Scientist: The starting design is a helical minibinder of 94 residues, aimed at an Arcanobacterium protein containing the N-terminal domain of the ATP synthase F1 delta/epsilon subunit.

Target: MELQIVTRSGEVFKGAVEAVTVTAADGELGILPGHTPLLAALVPGMVKFSSAAGDEKTLRTSAGFVTVDSDTVTVVIESLEEN

Starting binder: SEEERRELGREILEELDEFFEILERKGKISEEAKEAFEKLREAFEEDEEAFFDELKEFIREHKKEFPLILIEMLSGGAFRRFRELFVEFLEMLR

A model of the two together, with the target as the first chain:
């Protein structure tokens, strides 16, 4: 599964991931390989993602969107927030 | 109400149309996506429920264009407004 995170200032991440968790308007949303096509609105919160090697990263983001299509997850947000 | 749903559909369509035109001028829109957007426009004129079904189909058929539209909205300053409209759209689907 491929994850791309894009902000107003450009792409801040692109790479293979095993799972993505985002904060959607109606709650936390987990995305795994094989997920059906999706468009959801994000609220300010965390985007968590992990590789098969077990590395987990967490980014704090502004509001935005997440899209899922053909095992490609695209997160579109205005900016990353400071931790 | 039916009037609120129609106004929401109009606002969503206006935002999409503006940024779709920008991407089309940049050569980033396929012929398939052009045809899909025309169907979306026609659905709005016929029936608001058909519009929302066509919008879902546009998103589901995935074209790389929808993420590009969202990214273009970041540049154009309409991103926050469209997000608010889209959240309202999702609430209507419940």
């Amino acid at each position: 599964m491929e994850l791309q995170i894009v902000t107003r200032s450009g792409e801040v991440f692109k790479g293979a991931v095993e799972a993505v968790t985002v904060t959607a308007a109606d709650g936390e949303l987990g995305i795994l390989p094989g997920h059906t096509p999706l468009l959801a609105a994000l609220v300010p919160g965390m985007v968590k993602f992990s590789s098969a090697a077990g590395d987990e990263k967490t980014l704090r983001t502004s509001a935005g969107f997440v899209t899922v299509d053909s095992d490609t997850v695209t997160v579109v947000i205005e900016s990353l927030e400071e931790n | 109400s039916e009037e609120e749903r129609r106004e929401l559909g109009r606002e969503i369509l206006e935002e999409l149309d503006e940024f779709f035109e920008i991407l089309e001028r940049k050569g980033k829109i396929s012929e398939e996506a052009k045809e899909a957007f025309e169907k979306l426009r026609e659905a709005f004129e016929e029936d608001e429920e058909a519009f929302f079904d066509e919008l879902k189909e546009f998103i589901r058929e995935h074209k790389k264009e929808f993420p590009l539209i969202l990214i273009e909205m970041l540049s154009g300053g309409a991103f926050r407004r469209f997000r608010e409209l889209f959240v309202e759209f999702l609430e209507m689907l419940r």

How does it sit?

Colleague: All structures and binding effects here are predictions, not experimental findings. The binder lays mainly its fourth and fifth helices against the target's strands, covering the target's Val6, Leu39, Phe65 and Val76 with hydrophobic side chains. The binder's Arg80 and Arg94 form salt bridges with the target's Glu78 and Asp26, respectively.

Scientist: Take Leu74→Tyr in the binder's fourth helix. The leucine lies against the target's Val76, Ile77 and Glu78, with a backbone hydrogen bond to Arg8. Better, worse or a tie?

Colleague: Far worse, by prediction. The variant finds no reliable placement, perhaps because the ring is too bulky for the leucine's space.

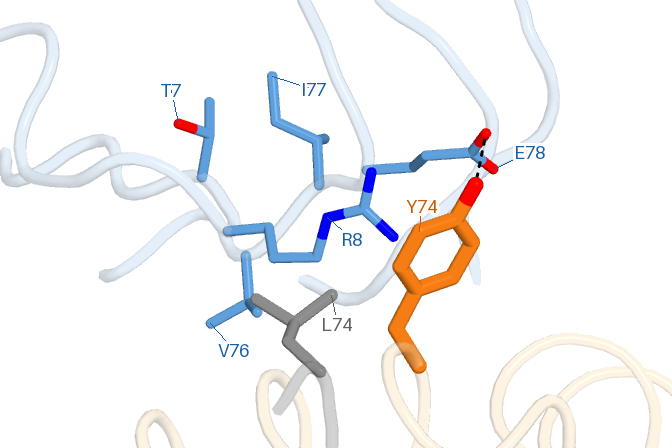
Leu74→Tyr near the target's Arg8, Val76 and Glu78, with the old side chain gray, the new one orange and target residues blue. Throughout, dashed lines are the polar contacts of just the one model drawn; the text follows the consensus of the predictions, so the two can differ.

Scientist: In the same helix, Pro67 only grazes the target's Thr67 and Thr74. Would you expect Pro67→Thr to help?

Colleague: Yes, the predicted gain is large, making this the best design so far. The new threonine hydrogen-bonds to the target's Thr67 and rests against its Thr74. The binder's Lys63 also reaches target Thr67, and its Leu74 reaches target Val6 and Thr7, though its Leu70 loses target Val76. A hydroxyl probably suits this polar spot, and removing proline may relax the helix.

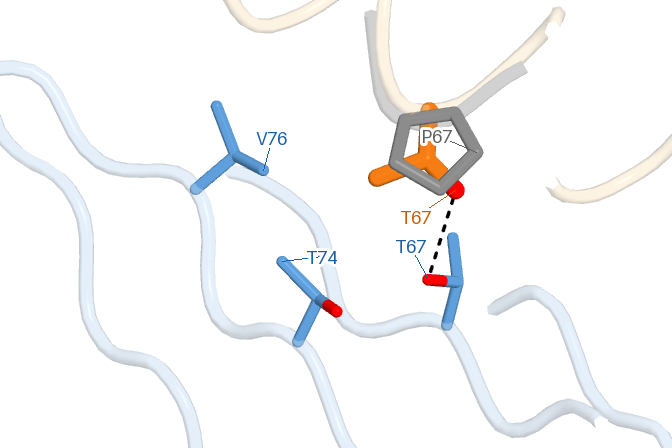
Pro67→Thr beside the target's Thr67, Thr74 and Val76.

Scientist: Building on that, how would you categorise Arg94→Asp? The binder's terminal arginine now just brushes the target's Asp26.

Colleague: Affinity-neutral in the model, so it isn't kept. The aspartate has no steady partner, and the binder's Leu74 loses its hydrogen bond to target Arg8. The terminus apparently contributes little.

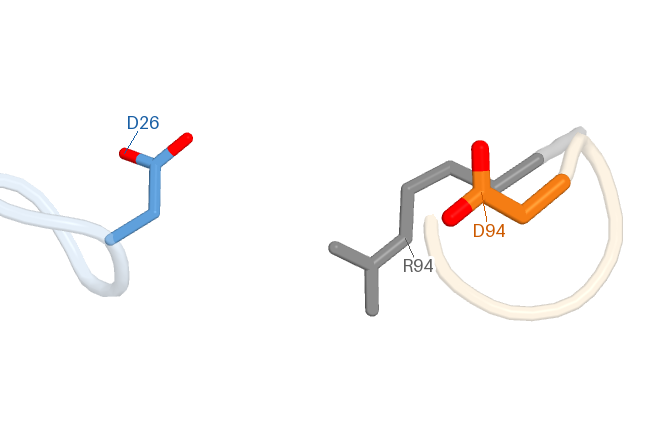
Arg94→Asp near the target's Asp26.

Scientist: The binder's Ile71, in helix four, covers the target's Val6 and Val76. What does Ile71→Val do to binding strength?

Colleague: Predicted strength decreases. Valine touches the same residues, but being a carbon smaller, it may fill the space less well.

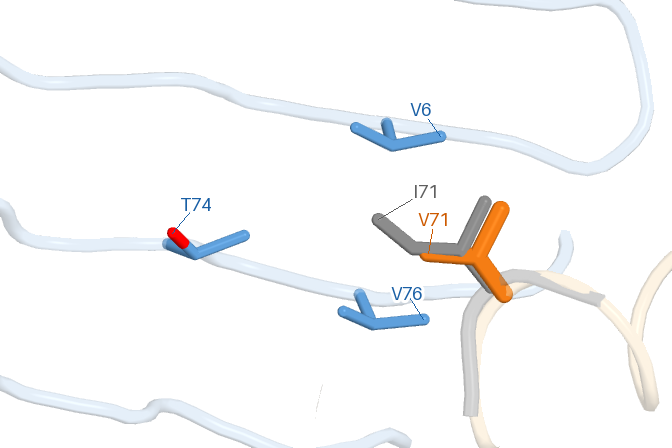
Ile71→Val with the target's Val6, Thr74 and Val76.

Scientist: Now combine Ile71→Val with Phe66→Tyr, whose original ring leans from the same helix onto the target's Leu39. Which way does binding move?

Colleague: Sharply downward in the prediction, with no dependable binding arrangement. Valine alone costs less, so the tyrosine seems to add harm, perhaps by bringing a hydroxyl into a greasy contact.

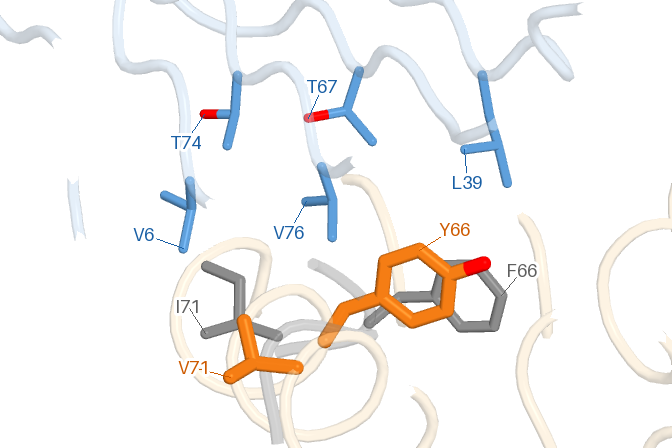
Phe66→Tyr and Ile71→Val near the target's Val6, Leu39 and Val76.

Scientist: The binder's Leu70, also in helix four, touches the target's Phe65, while its Leu74 spans target Val6, Thr7, Arg8, Val76 and Glu78. True or false: Leu70→Gln with Leu74→Trp boosts affinity.

Colleague: False; predicted affinity falls steeply, and the binder's position becomes uncertain. Added polarity at 70 or bulk at 74 could be responsible.

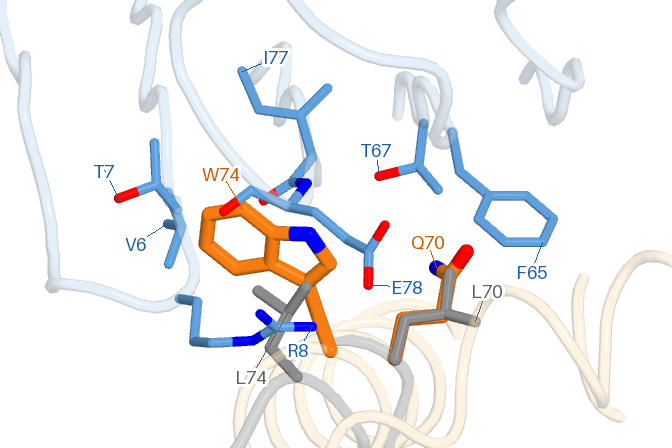
Leu70→Gln and Leu74→Trp, laid onto the earlier design's pose, near the target's Val6, Arg8 and Phe65.

Scientist: In the binder's fifth helix, Phe79 sits against the target's Gly64, Phe65, Val76 and Glu78. How would you tag Phe79→Tyr?

Colleague: Worse, as modelled. Tyrosine keeps those neighbours and adds hydrogen bonds to the backbone of target Phe65 and Val76, while the binder's Leu74 loses its bond to target Arg8. That loss also accompanies the neutral Arg94→Asp, so the likelier cost is burying a hydroxyl.

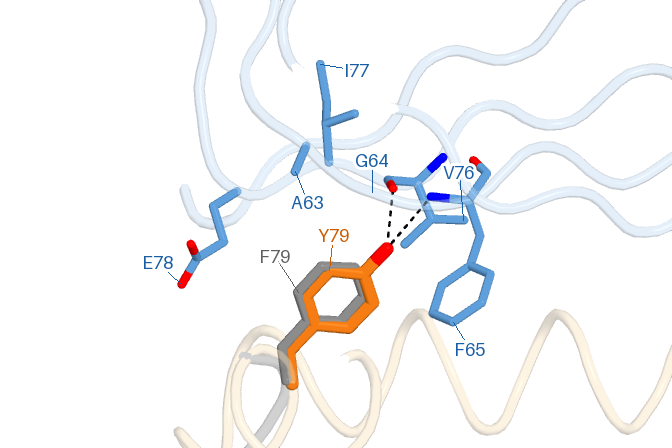
Phe79→Tyr among the target's Gly64, Phe65, Val76 and Glu78.

Scientist: Should Lys63→Thr with Phe86→Met help engagement? The binder's lysine, in helix four, stretches over the target's Pro37, Leu38, Thr67 and Asp69. The phenylalanine, in helix five, meets the target's Leu39 and Phe65.

Colleague: Yes, the predictions improve greatly, and both edits join Pro67→Thr in the best design so far. Thr63 keeps only target Asp69, and Met86 only target Phe65. Meanwhile the binder's Leu70 regains target Val76, and its Arg94 settles against target Asp26. Smaller or more pliable side chains may let the helices seat better, but neither edit can be credited separately.

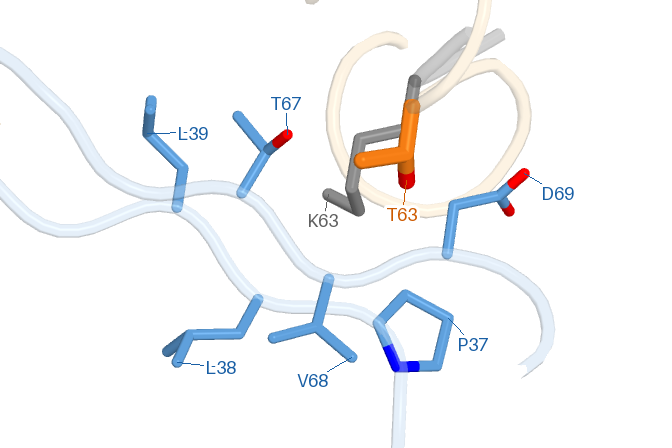
Lys63→Thr near the target's Pro37, Leu38, Thr67 and Asp69.

Scientist: On that design, the binder's Arg80, in helix five, and Arg94 form salt bridges with target Glu78 and Asp26. Do Arg80→His and Arg94→Lys enhance affinity, reduce it or neither?

Colleague: Neither, by prediction, so the arginines stay. Lysine preserves the bridge to the target's Asp26, while histidine hardly reaches its Glu78. The bridge from position 80 looks dispensable.

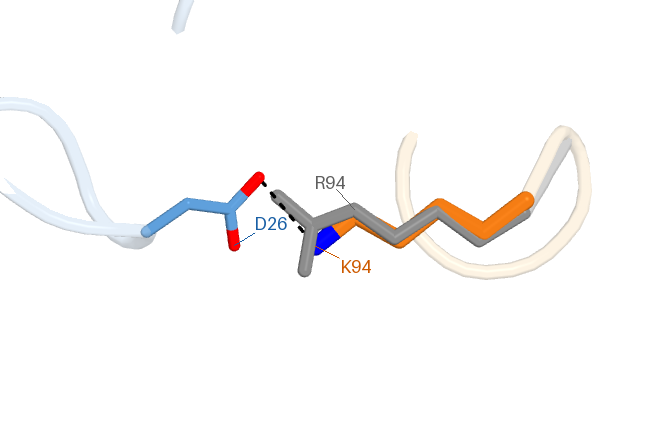
Arg94→Lys beside the target's Asp26.

Scientist: The binder's Phe82, in helix five, now only skims the target's Phe65. What is the impact of Phe82→Leu?

Colleague: Computed binding strength decreases. Leucine skims the same residue, so the contacts don't explain it. The ring might support the binder's own fold.

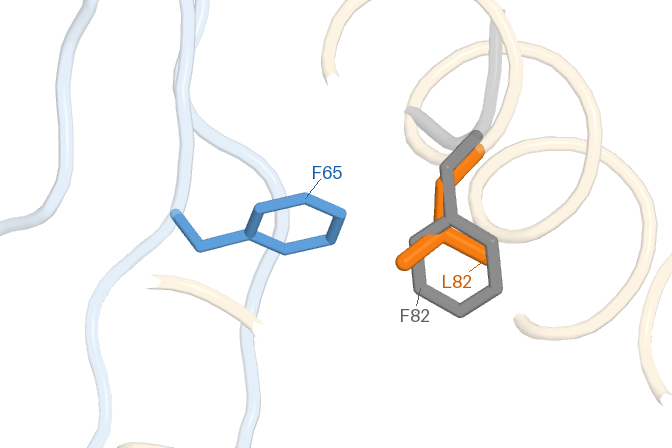
Phe82→Leu near the target's Phe65.

Scientist: And the direction for Phe82→Leu with Ile71→Lys, replacing the isoleucine over the target's Val6 and Val76?

Colleague: Downward, in the model. Lysine trades those contacts for a hydrogen bond to the target's Gln4, Leu82 stays marginal, and the binder's Arg83 loses its bond to target Gly64. Phe82→Leu is unfavorable alone, so the lysine need not be to blame.

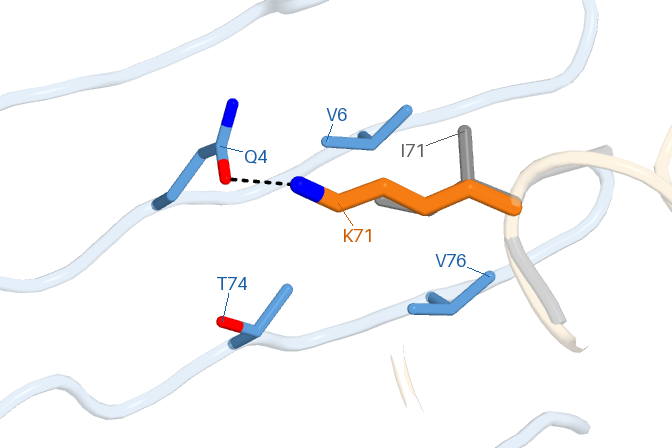
Ile71→Lys with the target's Gln4, Val6 and Val76.

Scientist: The binder's Glu15, in helix one, has no steady target contact. True or false: Glu15→Ile with Phe82→Leu raises affinity.

Colleague: False; predicted affinity drops. Ile15 finds no partner either, and Leu82 still just grazes target Phe65. The binder's Leu90 picks up target Ala40, while its Arg83 loses the bond to target Gly64. Phe82→Leu could again account for the decline.

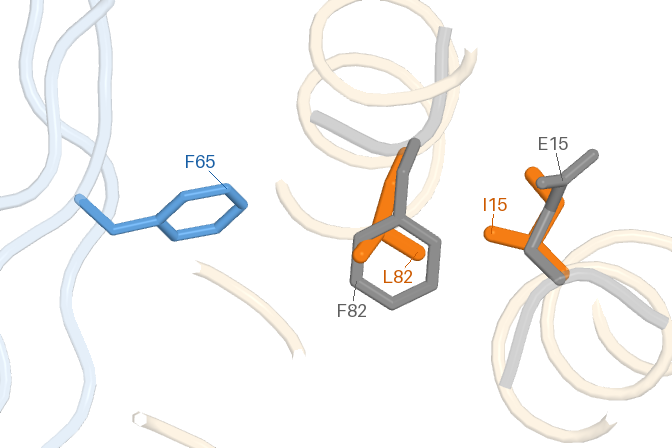
Glu15→Ile and Phe82→Leu, with the target's Phe65.

Scientist: Pair Ile71→Lys instead with Arg60→Lys, in the binder's third helix, where the arginine lightly touches the target's Pro37. Better, worse or a tie?

Colleague: A predicted tie, so neither is kept. Lys60 stays peripheral, and Lys71 again leaves the target's valines for its Gln4. That hydrogen bond may offset the lost packing, a compensation unavailable to valine at 71.

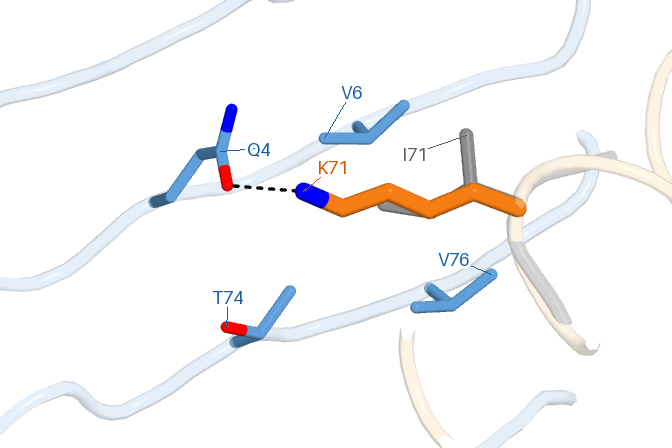
Ile71→Lys near the target's Gln4, Val6 and Val76.

Scientist: Would Leu70→Val with Arg94→Tyr help? The binder's leucine contacts the target's Phe65 and Val76, and the arginine pairs with its Asp26.

Colleague: No, they are expected to hinder engagement. Valine keeps the same neighbours, tyrosine has no lasting contact, and the binder's Phe82 leans more firmly on target Phe65. Since other variants tolerate changes at 94, I suspect the shorter side chain at 70, though it isn't isolated.

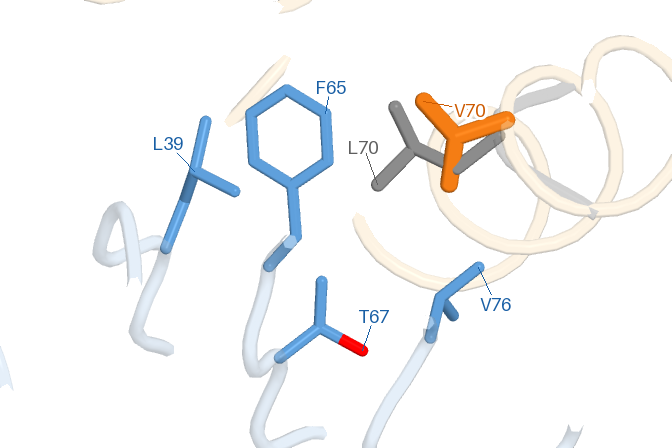
Leu70→Val among the target's Leu39, Phe65, Thr67 and Val76.

Scientist: How would you class Leu70→Glu with Ile71→Tyr? Together the original residues cover the target's Val6, Phe65 and Val76.

Colleague: Strongly affinity-reducing in the prediction, with no trustworthy docked position. A charge against that hydrophobic patch is probably costly, and the tyrosine may crowd it too.

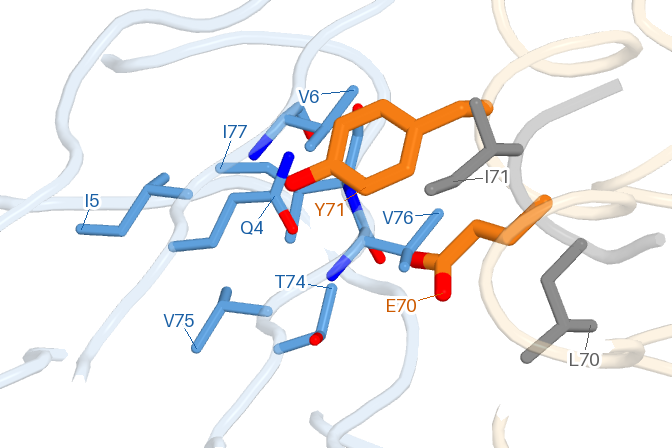
Leu70→Glu and Ile71→Tyr, laid onto the earlier design's pose, near the target's Val6, Thr74 and Val76.

Scientist: The binder's Lys64, in helix four, brushes target Asp69. Its Arg83, in helix five, lies along target Ala63, Gly64 and Phe65, hydrogen-bonding to the backbone of Leu42 and Gly64. What follows from Lys64→Glu with Arg83→Ile?

Colleague: Modelled binding weakens. Isoleucine retains the packing but cannot make those hydrogen bonds, and glutamate puts a like charge near target Asp69. Either could outweigh the contacts that the binder's Phe79 and Phe82 gain with target Ile77 and Phe65.

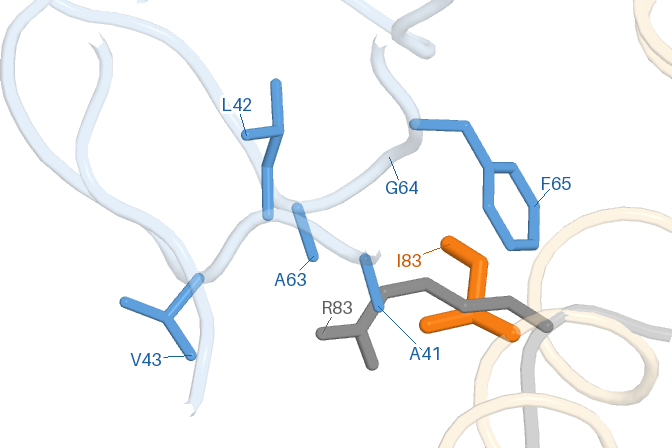
Arg83→Ile beside the target's Leu42, Ala63, Gly64 and Phe65.

Scientist: Which way for Glu38→Arg with Leu74→Asp? The binder's glutamate, in helix two, has no steady target contact, while the leucine nestles among the target's Val6, Thr7, Arg8, Val76 and Glu78.

Colleague: Far downward, by prediction, and no convincing complex emerges. Aspartate is the likelier cause, since it replaces hydrophobic packing with a negative charge near target Glu78.

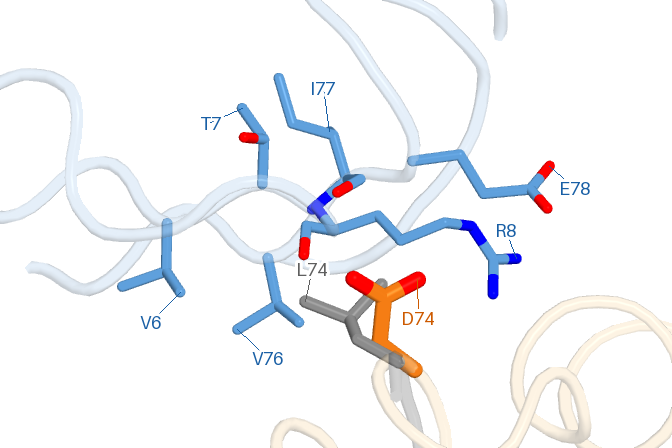
Leu74→Asp, laid onto the earlier design's pose, near the target's Val6, Arg8, Val76 and Glu78.

Scientist: True or false: Leu70→Trp with Leu74→Tyr boosts affinity, putting rings where the binder's leucines cover the target's Val6, Phe65 and Val76.

Colleague: False; computed affinity plunges, and the placement is unreliable. Tyrosine at 74 does that alone in the starting design, so the tryptophan's share is unclear.

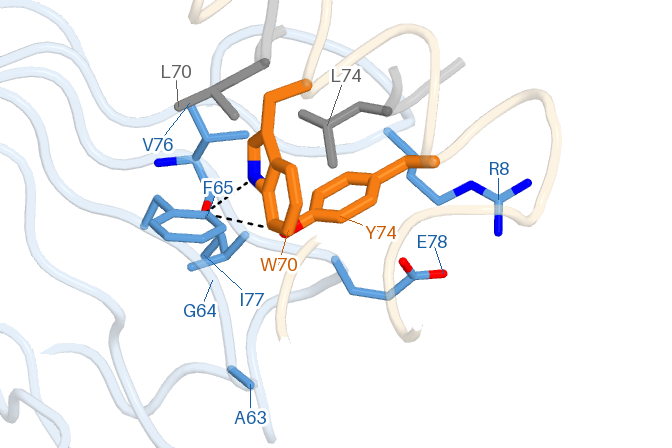
Leu70→Trp and Leu74→Tyr near the target's Arg8, Phe65, Val76 and Glu78.

Scientist: Which design is best overall?

Colleague: The one carrying Lys63→Thr, Pro67→Thr and Phe86→Met. It is predicted to be far better than the start, with a confidently modelled interface.

Final binder: SEEERRELGREILEELDEFFEILERKGKISEEAKEAFEKLREAFEEDEEAFFDELKEFIREHTKEFTLILIEMLSGGAFRRFRELMVEFLEMLR

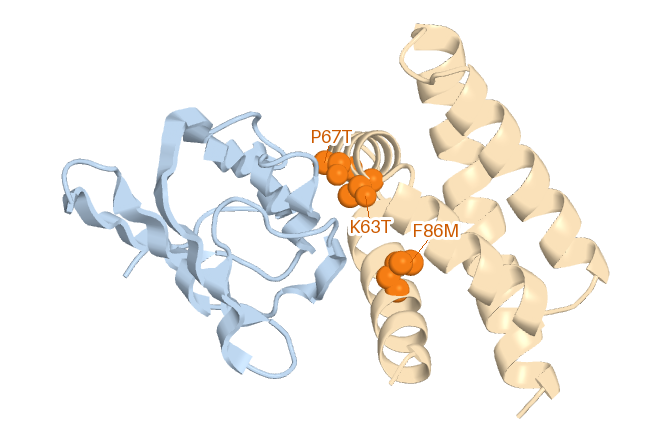
The final complex, with the target pale blue, the binder pale orange and side chains that differ from the start as orange spheres.

Scientist: So what does this target want from a binder?

Colleague: The predictions favor closely fitted hydrophobic side chains over the target's Val6, Leu39, Phe65 and Val76: in the binder, leucine at 70 and 74, phenylalanine at 66 and 79, and isoleucine at 71, where lysine may also serve. They favor threonine at binder position 67, hydrogen-bonding to the target's Thr67, and Thr63 with Met86 as a pair. The binder's Phe82 is worth keeping, as probably are Arg83 for its bonds to the target's backbone and Lys64 near target Asp69. Binder positions 80 and 94 look more forgiving. The predictions argue against bulky rings or charges at 70 and 74, valine at 71 and probably 70, and added hydroxyls at 79 and probably 66, even when a hydroxyl brings new hydrogen bonds.